# Editing a minibinder against a GbsR/MarR family regulator

The target was a GbsR/MarR family transcriptional regulator from Actinomycetes.

Target sequence: MTRPRSERRKRAAGWQDAFVEELGALGPEIGLPRAMMRITAWMMVCDPPERCSPSRHIRDGLHLSAAAVSIATRQLITAGMLERISRSGDRQIYYRLASGSWDAPLEAKLRALGRLRQVADKGIAVAGNRADYRLIEVRDAFAWFEDQLDQHIKQRQQPR

Starting binder: SIYIENLVFLGSLIKEGSKKFSKSIIVFMSKFFFADFQVDEPIEIYKDTDEEKYNLFKKLKKLR

The two are predicted to dock like this:
Amino acid sequence: MTRPRSERRKRAAGWQDAFVEELGALGPEIGLPRAMMRITAWMMVCDPPERCSPSRHIRDGLHLSAAAVSIATRQLITAGMLERISRSGDRQIYYRLASGSWDAPLEAKLRALGRLRQVADKGIAVAGNRADYRLIEVRDAFAWFEDQLDQHIKQRQQPR
Amino acid sequence: SIYIENLVFLGSLIKEGSKKFSKSIIVFMSKFFFADFQVDEPIEIYKDTDEEKYNLFKKLKKLR
Repeated sequence: MTRPRSERRKRAAGWQDAFVEELGALGPEIGLPRAMMRITAWMMVCDPPERCSPSRHIRDGLHLSAAAVSIATRQLITAGMLERISRSGDRQIYYRLASGSWDAPLEAKLRALGRLRQVADKGIAVAGNRADYRLIEVRDAFAWFEDQLDQHIKQRQQPR
Repeated sequence: SIYIENLVFLGSLIKEGSKKFSKSIIVFMSKFFFADFQVDEPIEIYKDTDEEKYNLFKKLKKLR
């Protein structure tokens, strides 16, 4: 038996289901859609040879409507977390977790934060000692988020 | 797991930032980090299942 079909599709209450539900519940607590988190978790613990799934498998595996899957996958693709794949000779749309792009959304956000902080820095420099406390707080916030994000990205790139 | 760590990190960062900075800054940072998710979220799926979440997303959508 080259692949245990029953273990991948018929697990009703295994650790994979618990992981999907636990991660899904986290999403709304931090302002992210539950469906996006559940799809991401399912793709991580689903064990396909090709690491891609047609939309039908996502719908059936997570008991989500076609509309919910369509919207959530579009959001994930826009965020750079999922890729849509067309296969030659197959009319189905397939999805996979984006390869090598797990840090890319954070790196883009880091760069954008740096530009925002620089704009605030320029405003403070032009205003001199007349800089408004609101502008200073804005600059401080951008700098704080920038620093935290930079540290997080660097920690994940360090050899261990 | 790396993707999950990034999402958890961003959420934790917003929570921690809310202790340090004004509400308007935190609303901006939340929209900055999560705009593509919140803008395209079909809030109608929550209308009958989670009224608090439905009302929250309506408020966030109006801040655009």

All structures and binding outcomes here were computed, not measured.

## The loops and neighboring helices

We began with A35S, in a binder loop where the alanine had no steady contact with the target. Predicted affinity was essentially unchanged. The binder shifted and the serine grazed target K109, apparently too lightly to matter. The starting design remained the baseline, the best design so far.

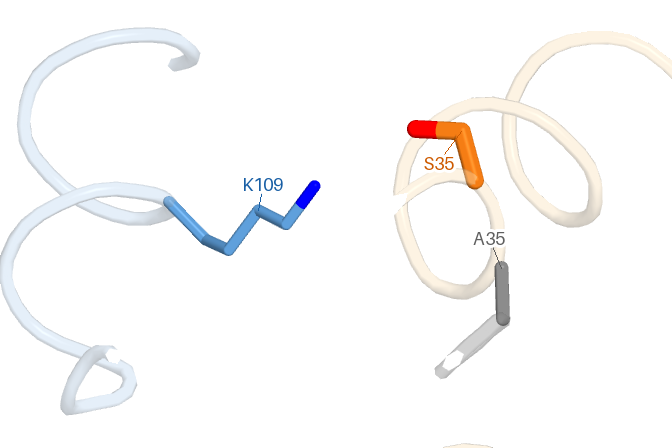
A35S beside target K109, with the old side chain gray, the new one orange and target residues blue. Each close-up shows one of several predicted models, with close polar atoms joined by dashes; the text follows the consensus of the predictions, so the two can differ.

Next came F32Q with F37V. In the binder's second helix, F32 had rested against target K109, A112, L113 and L116, while F37, in the third, had brushed target A79 and M81. The pair was predicted to be harmless, but was not kept. Q32 only grazed target K109, and V37 made no steady contact. The pose moved and binder L10 reached target K109, which may have offset some lost packing.

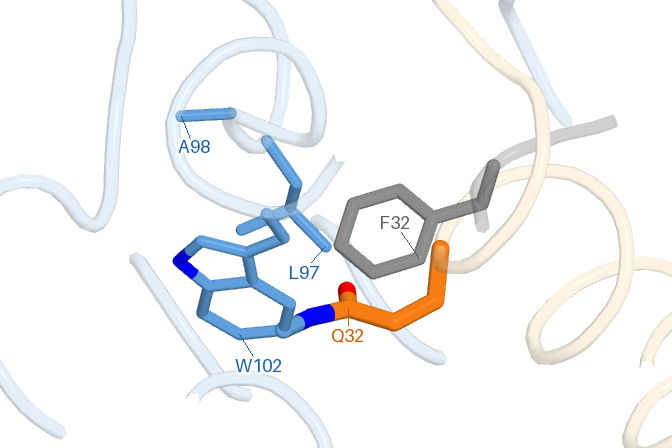
F32Q with target L97, A98 and W102.

E41K reversed the charge of a third-helix residue that had no lasting target contact. This mutant matched the baseline in silico and was set aside. In its shifted pose the lysine just reached target T78, suggesting a peripheral position where charge mattered little.

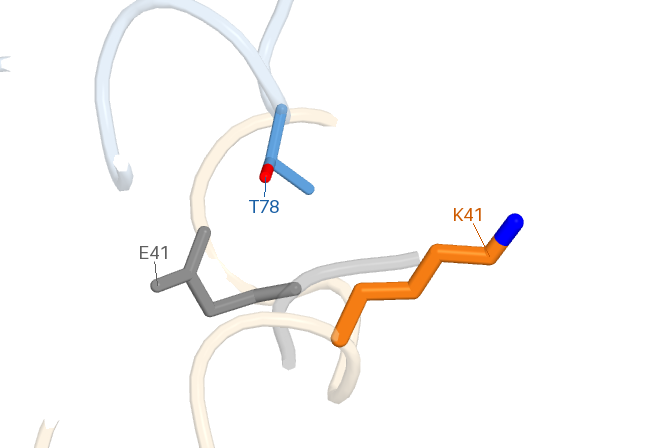
E41K near target T78.

S22D altered the loop between the binder's first two helices, where serine made a backbone hydrogen bond to target E137. Predicted affinity held level, so the baseline stayed. The bond survived a shift in pose, and binder N6 met target W102. A backbone bond needs no particular side chain, which probably explained the tolerance.

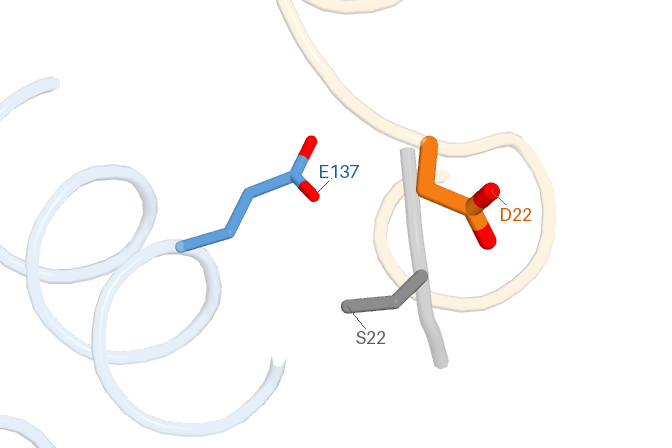
S22D beside target E137.

We then came to L7Y with F34L. Binder L7, in the first helix, had skimmed target I30 and M37, and loop residue F34 had skimmed target I30. The mutant neither outperformed nor underperformed in silico, and was dropped. As the binder moved, Y7 settled against target M44 and W102 while L34 lost touch, perhaps an even trade.

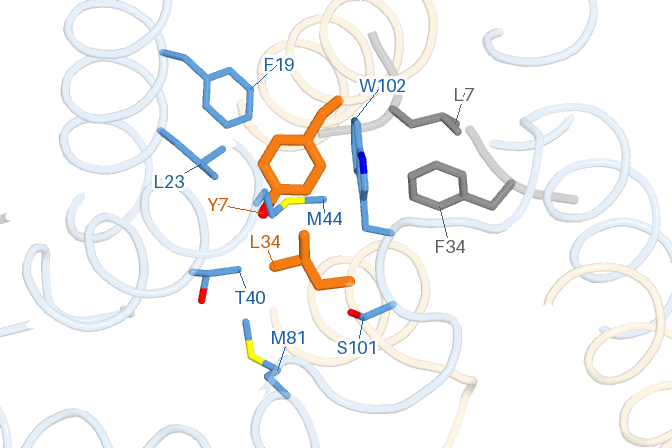
L7Y and F34L among target residues including F19, M44 and W102.

S22R with E41M revisited the binder serine bonded to target E137 and the glutamate with no steady partner. Again, no change in affinity was expected, and neither edit was retained. In a shifted pose, R22 kept the backbone bond, lay against target R134 and formed a salt bridge with target E137. M41 stayed unengaged, while binder I2 and N6 reached target D103. Exposed salt bridges compete with water, which might explain why this one brought no evident gain.

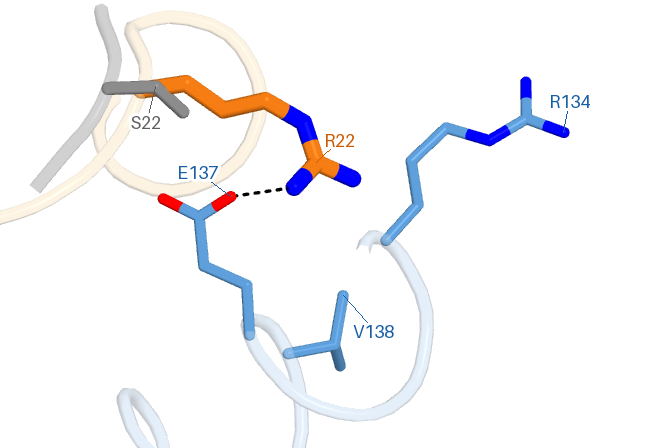
S22R with target R134, E137 and V138.

## The F145 face and the binder's third helix

I14V and F33K changed residues in the binder's first and second helices that both leaned on target F145. Predicted affinity was far lower, and the pair was rejected. No reliable pose emerged, so new contacts could not be read. Shortening the isoleucine could have loosened the packing, and lysine could have put a charge on a hydrophobic surface, but their effects could not be separated.

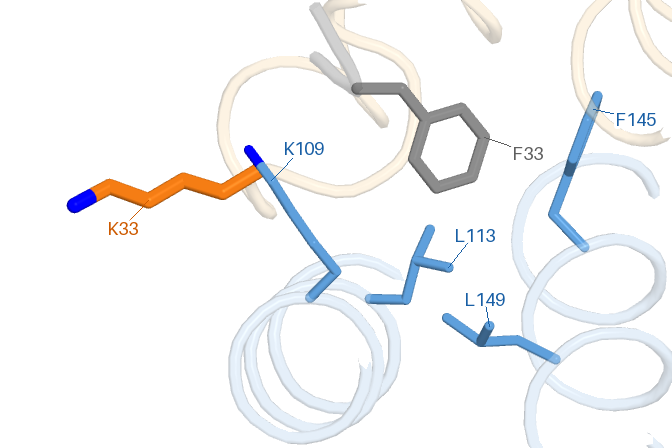
F33K laid onto the earlier pose, with target K109, L113, F145 and L149.

Q38E put a negative charge in the third helix, replacing a glutamine with no steady target partner. It outperformed the baseline in silico and became the new one. The pose shifted, E38 grazed target Q75, and binder E16 lost its packing against target W144. These contacts did not explain the gain.

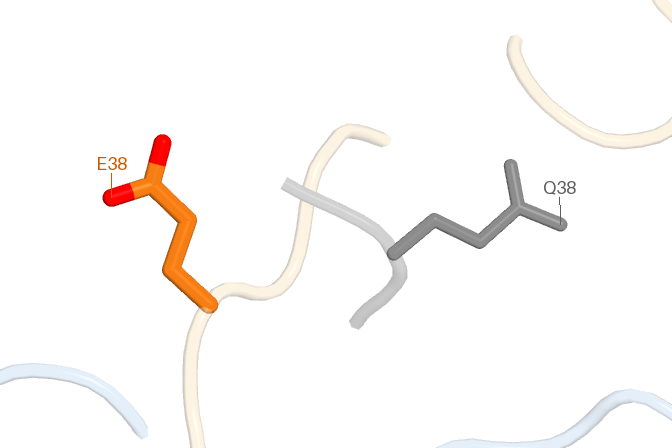
Q38E, with no target residue close enough to be drawn.

On that background came A35S with F37E. Binder A35 had no steady contact, and F37 now lay against target M36. The pair was expected to enhance affinity, and both edits joined Q38E in the baseline. S35 nestled against target W15, while E37 had no steady partner. With the shift in pose, binder L10 reached target K109 and binder F33 reached target L113. Binder Y3 and L7 left target M81 and L32, respectively, and binder N6 lost its hydrogen bond to target H152.

Giving up an outlying aromatic contact may have let the central helices seat better. A35S alone had been neutral, but on a different baseline, so neither edit could take the credit.

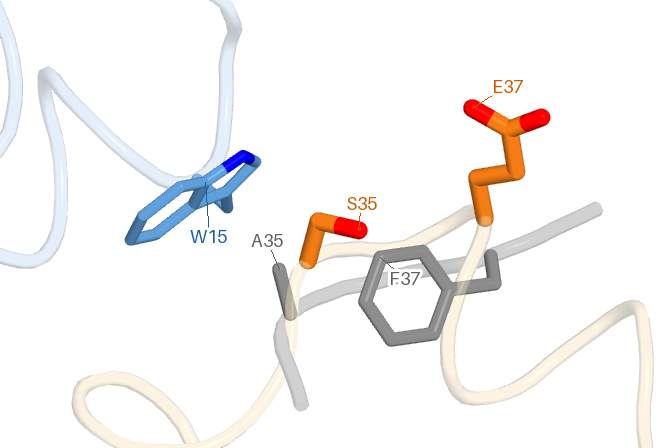
F37E and A35S with target W15.

## Along the first helix and beyond

I2F enlarged a residue near the binder's N-terminus that had only brushed target R156. It was predicted to be harmless, with no benefit, and was not adopted. The ring lay against the arginine, but binder L10 lost target K109. Extra contact at this edge seemed to be worth little.

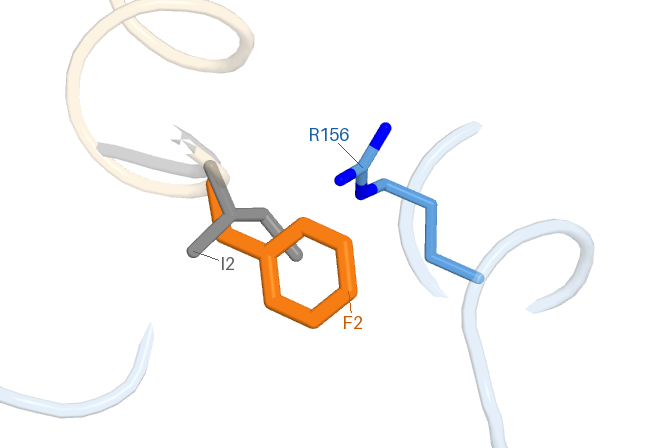
I2F against target R156.

E16I was paired with M29L. Binder E16 lay against target W144 in this baseline, and M29, in the second helix, spanned target L113, F142 and F145. The mutant underperformed in silico and was discarded. I16 still touched the tryptophan and L29 kept the phenylalanines, but L29 missed target L113, and binder F32 lost target L116. The first helix gained some contacts and lost another. Branched leucine may have lacked methionine's flexible reach, although E16I could also have contributed.

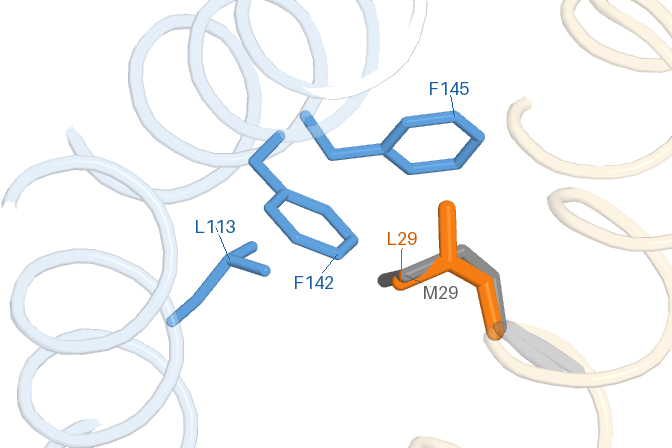
M29L with target L113, F142 and F145.

N6D changed a first-helix asparagine that rested on target L106 and hydrogen-bonded to target R156. Predicted affinity hardly moved, and the asparagine stayed. Aspartate kept the leucine contact, formed a salt bridge with target R156 and hydrogen-bonded to target H152, while the shifted pose parted binder L10 from target K109. Either small polar side chain appeared to suit this spot.

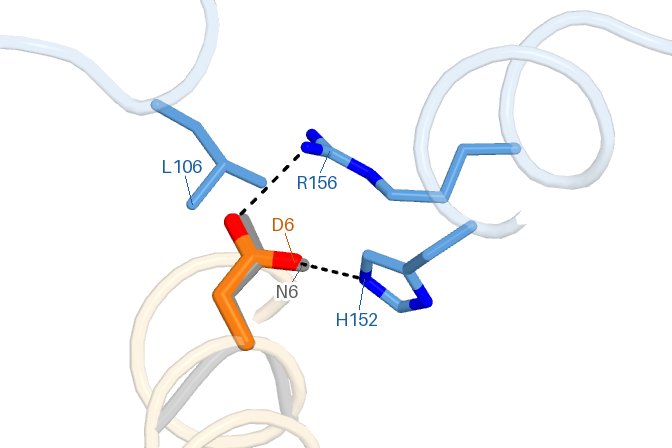
N6D with target L106, H152 and R156.

L13W with I14W placed tryptophans side by side in the first helix. Binder L13 had fitted against target W144, F145 and Q148, and I14 against target F145. The edits were predicted to be severely harmful and were abandoned. No trustworthy pose was found. The large rings probably overfilled a close-fitting surface, though either one might have been responsible.

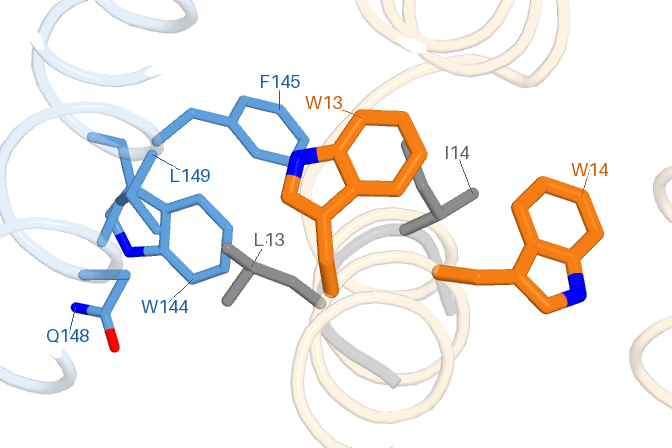
L13W and I14W laid onto the earlier pose, with target W144, F145, Q148 and L149.

L13T made that same leucine, seated against target W144, F145 and Q148, smaller and more polar. It was expected to reduce affinity, so leucine was retained. Threonine touched the same residues, but the binder moved: its I14 lost target F145, and its L10 lost target L106 and K109. New contacts from binder Y3 and I4 apparently did not compensate. Leucine likely offered a better hydrophobic fit, and it also favors a helix more than threonine does.

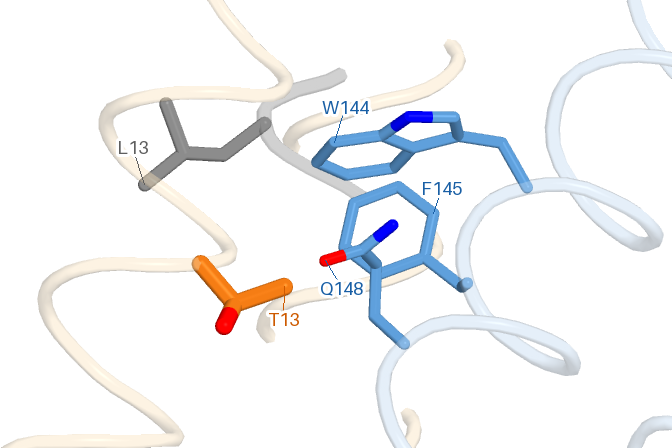
L13T with target W144, F145 and Q148.

Just beyond that helix, F21M replaced a binder loop ring that lay across target D140, A141, W144 and F145. Predicted affinity was lower, and the baseline stood. Methionine kept all but target D140. However, the pose shifted, binder K20 left target W144, and binder S22 lost its backbone bond to target E137. The broad, rigid ring had probably helped hold the whole loop in place.

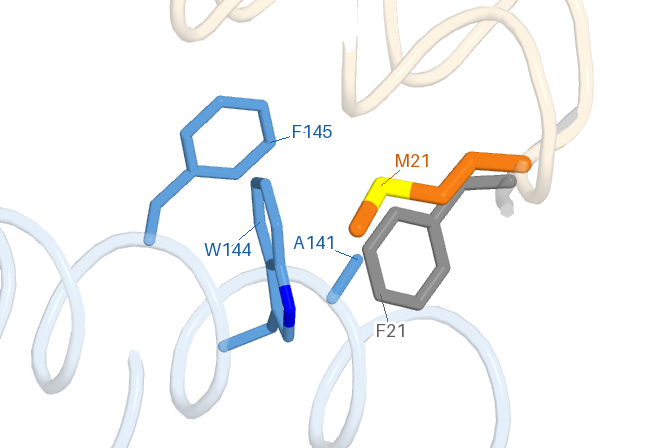
F21M with target A141, W144 and F145.

## The second helix and the interface rim

K31R swapped a second-helix lysine that formed a salt bridge with target E22. The mutant performed like the baseline in silico and was not kept. Arginine made no steady target contact, which suggested that the bridge had been dispensable.

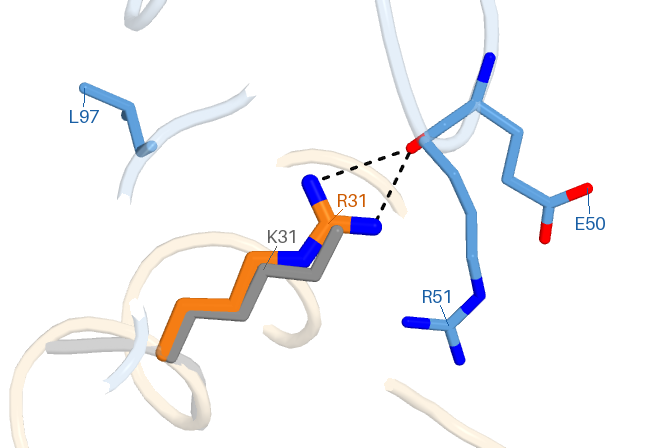
K31R with target E50, R51 and L97.

I2W returned to the binder isoleucine that skimmed target R156. It left predicted affinity about the same, so isoleucine remained. Tryptophan lay against the arginine and binder N6 regained its bond to target H152, but the shifted pose separated binder L10 from target K109 and binder F32 from target L116. As with phenylalanine, a ring here seemed to offer no net advantage.

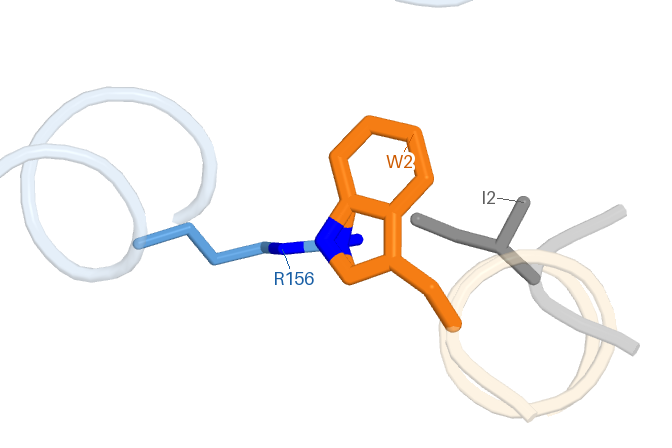
I2W against target R156.

E16R came with D36N. Binder E16 had rested on target W144, and D36, in the third helix, had brushed target W15. Together they were predicted to be harmful, and neither was carried forward. R16 hydrogen-bonded to target Q148 instead, and in a shifted pose N36 made packing contacts and hydrogen bonds along target A98 to S101. Binder L10 lost target K109, while binder Y3, I4 and L7 gained contacts. These changes offered no clear explanation, though both edits removed a negative charge.

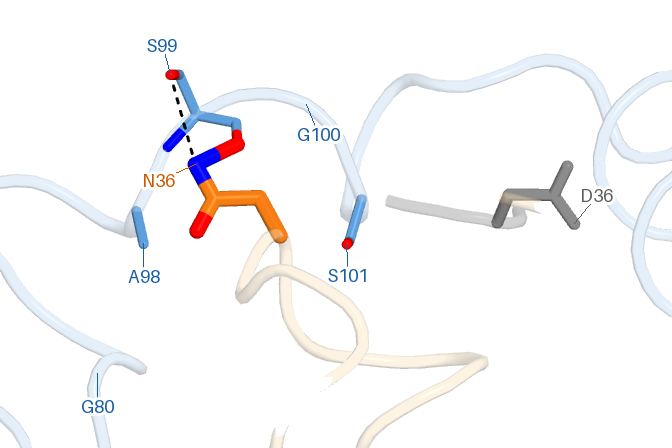
D36N with target G80, A98, S99, G100 and S101.

F32Y added a hydroxyl to the binder ring lying against target F19, K109, A112, L113 and L116. It underperformed the baseline in silico and was rejected. The pose shifted, and tyrosine kept only target L113 and L116. The hydroxyl may have been hard to accommodate in this seating. Glutamine had been tolerated here, but alongside F37V and on the starting design, so the cost probably depended on the pose.

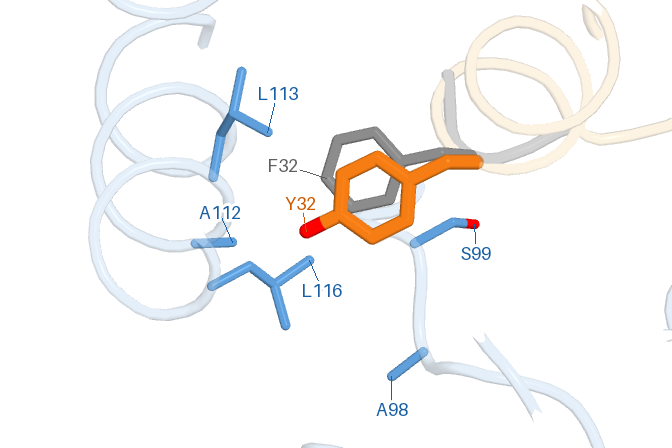
F32Y with target residues including A112, L113 and L116.

## What this target wants

The best design carried A35S, F37E and Q38E. Its predicted affinity was far higher than the starting binder's, and its interface was modelled with confidence.

Final binder: SIYIENLVFLGSLIKEGSKKFSKSIIVFMSKFFFSDEEVDEPIEIYKDTDEEKYNLFKKLKKLR

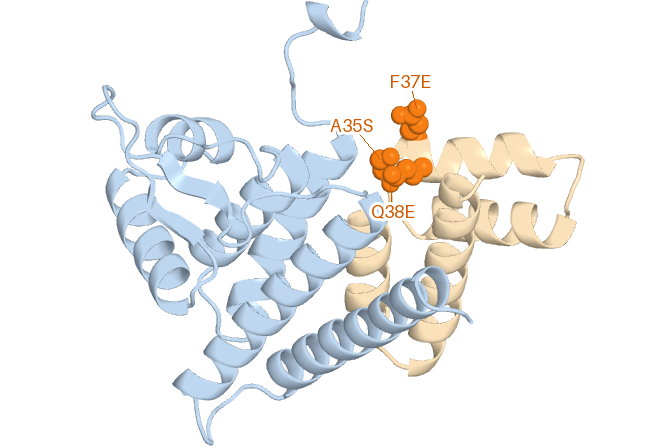
The final complex, with the target pale blue, the binder pale orange and the changed side chains as orange spheres.

The predictions favored a closely fitted hydrophobic surface against target W144, F145, F142, L113 and L116. On the binder, single edits supported leucine over threonine at 13, phenylalanine over methionine at 21, and phenylalanine over tyrosine at 32. Paired edits suggested, less directly, keeping hydrophobic I14, M29 and F33. Binder F9, L10, I25, I26 and F28 extended that surface but were never varied.

At the rim, the predictions allowed asparagine or aspartate at binder position 6 and varied side chains at 2, 22 and 41. They favored glutamate at 38, and serine at 35 together with glutamate at 37. Added salt bridges and terminal rings brought no predicted gain. The changes to avoid were, above all, paired tryptophans at 13 and 14 and I14V with F33K, followed by the pairs E16I with M29L and E16R with D36N. Overall, the predictions favored preserving the hydrophobic center and tuning the polar edge around it.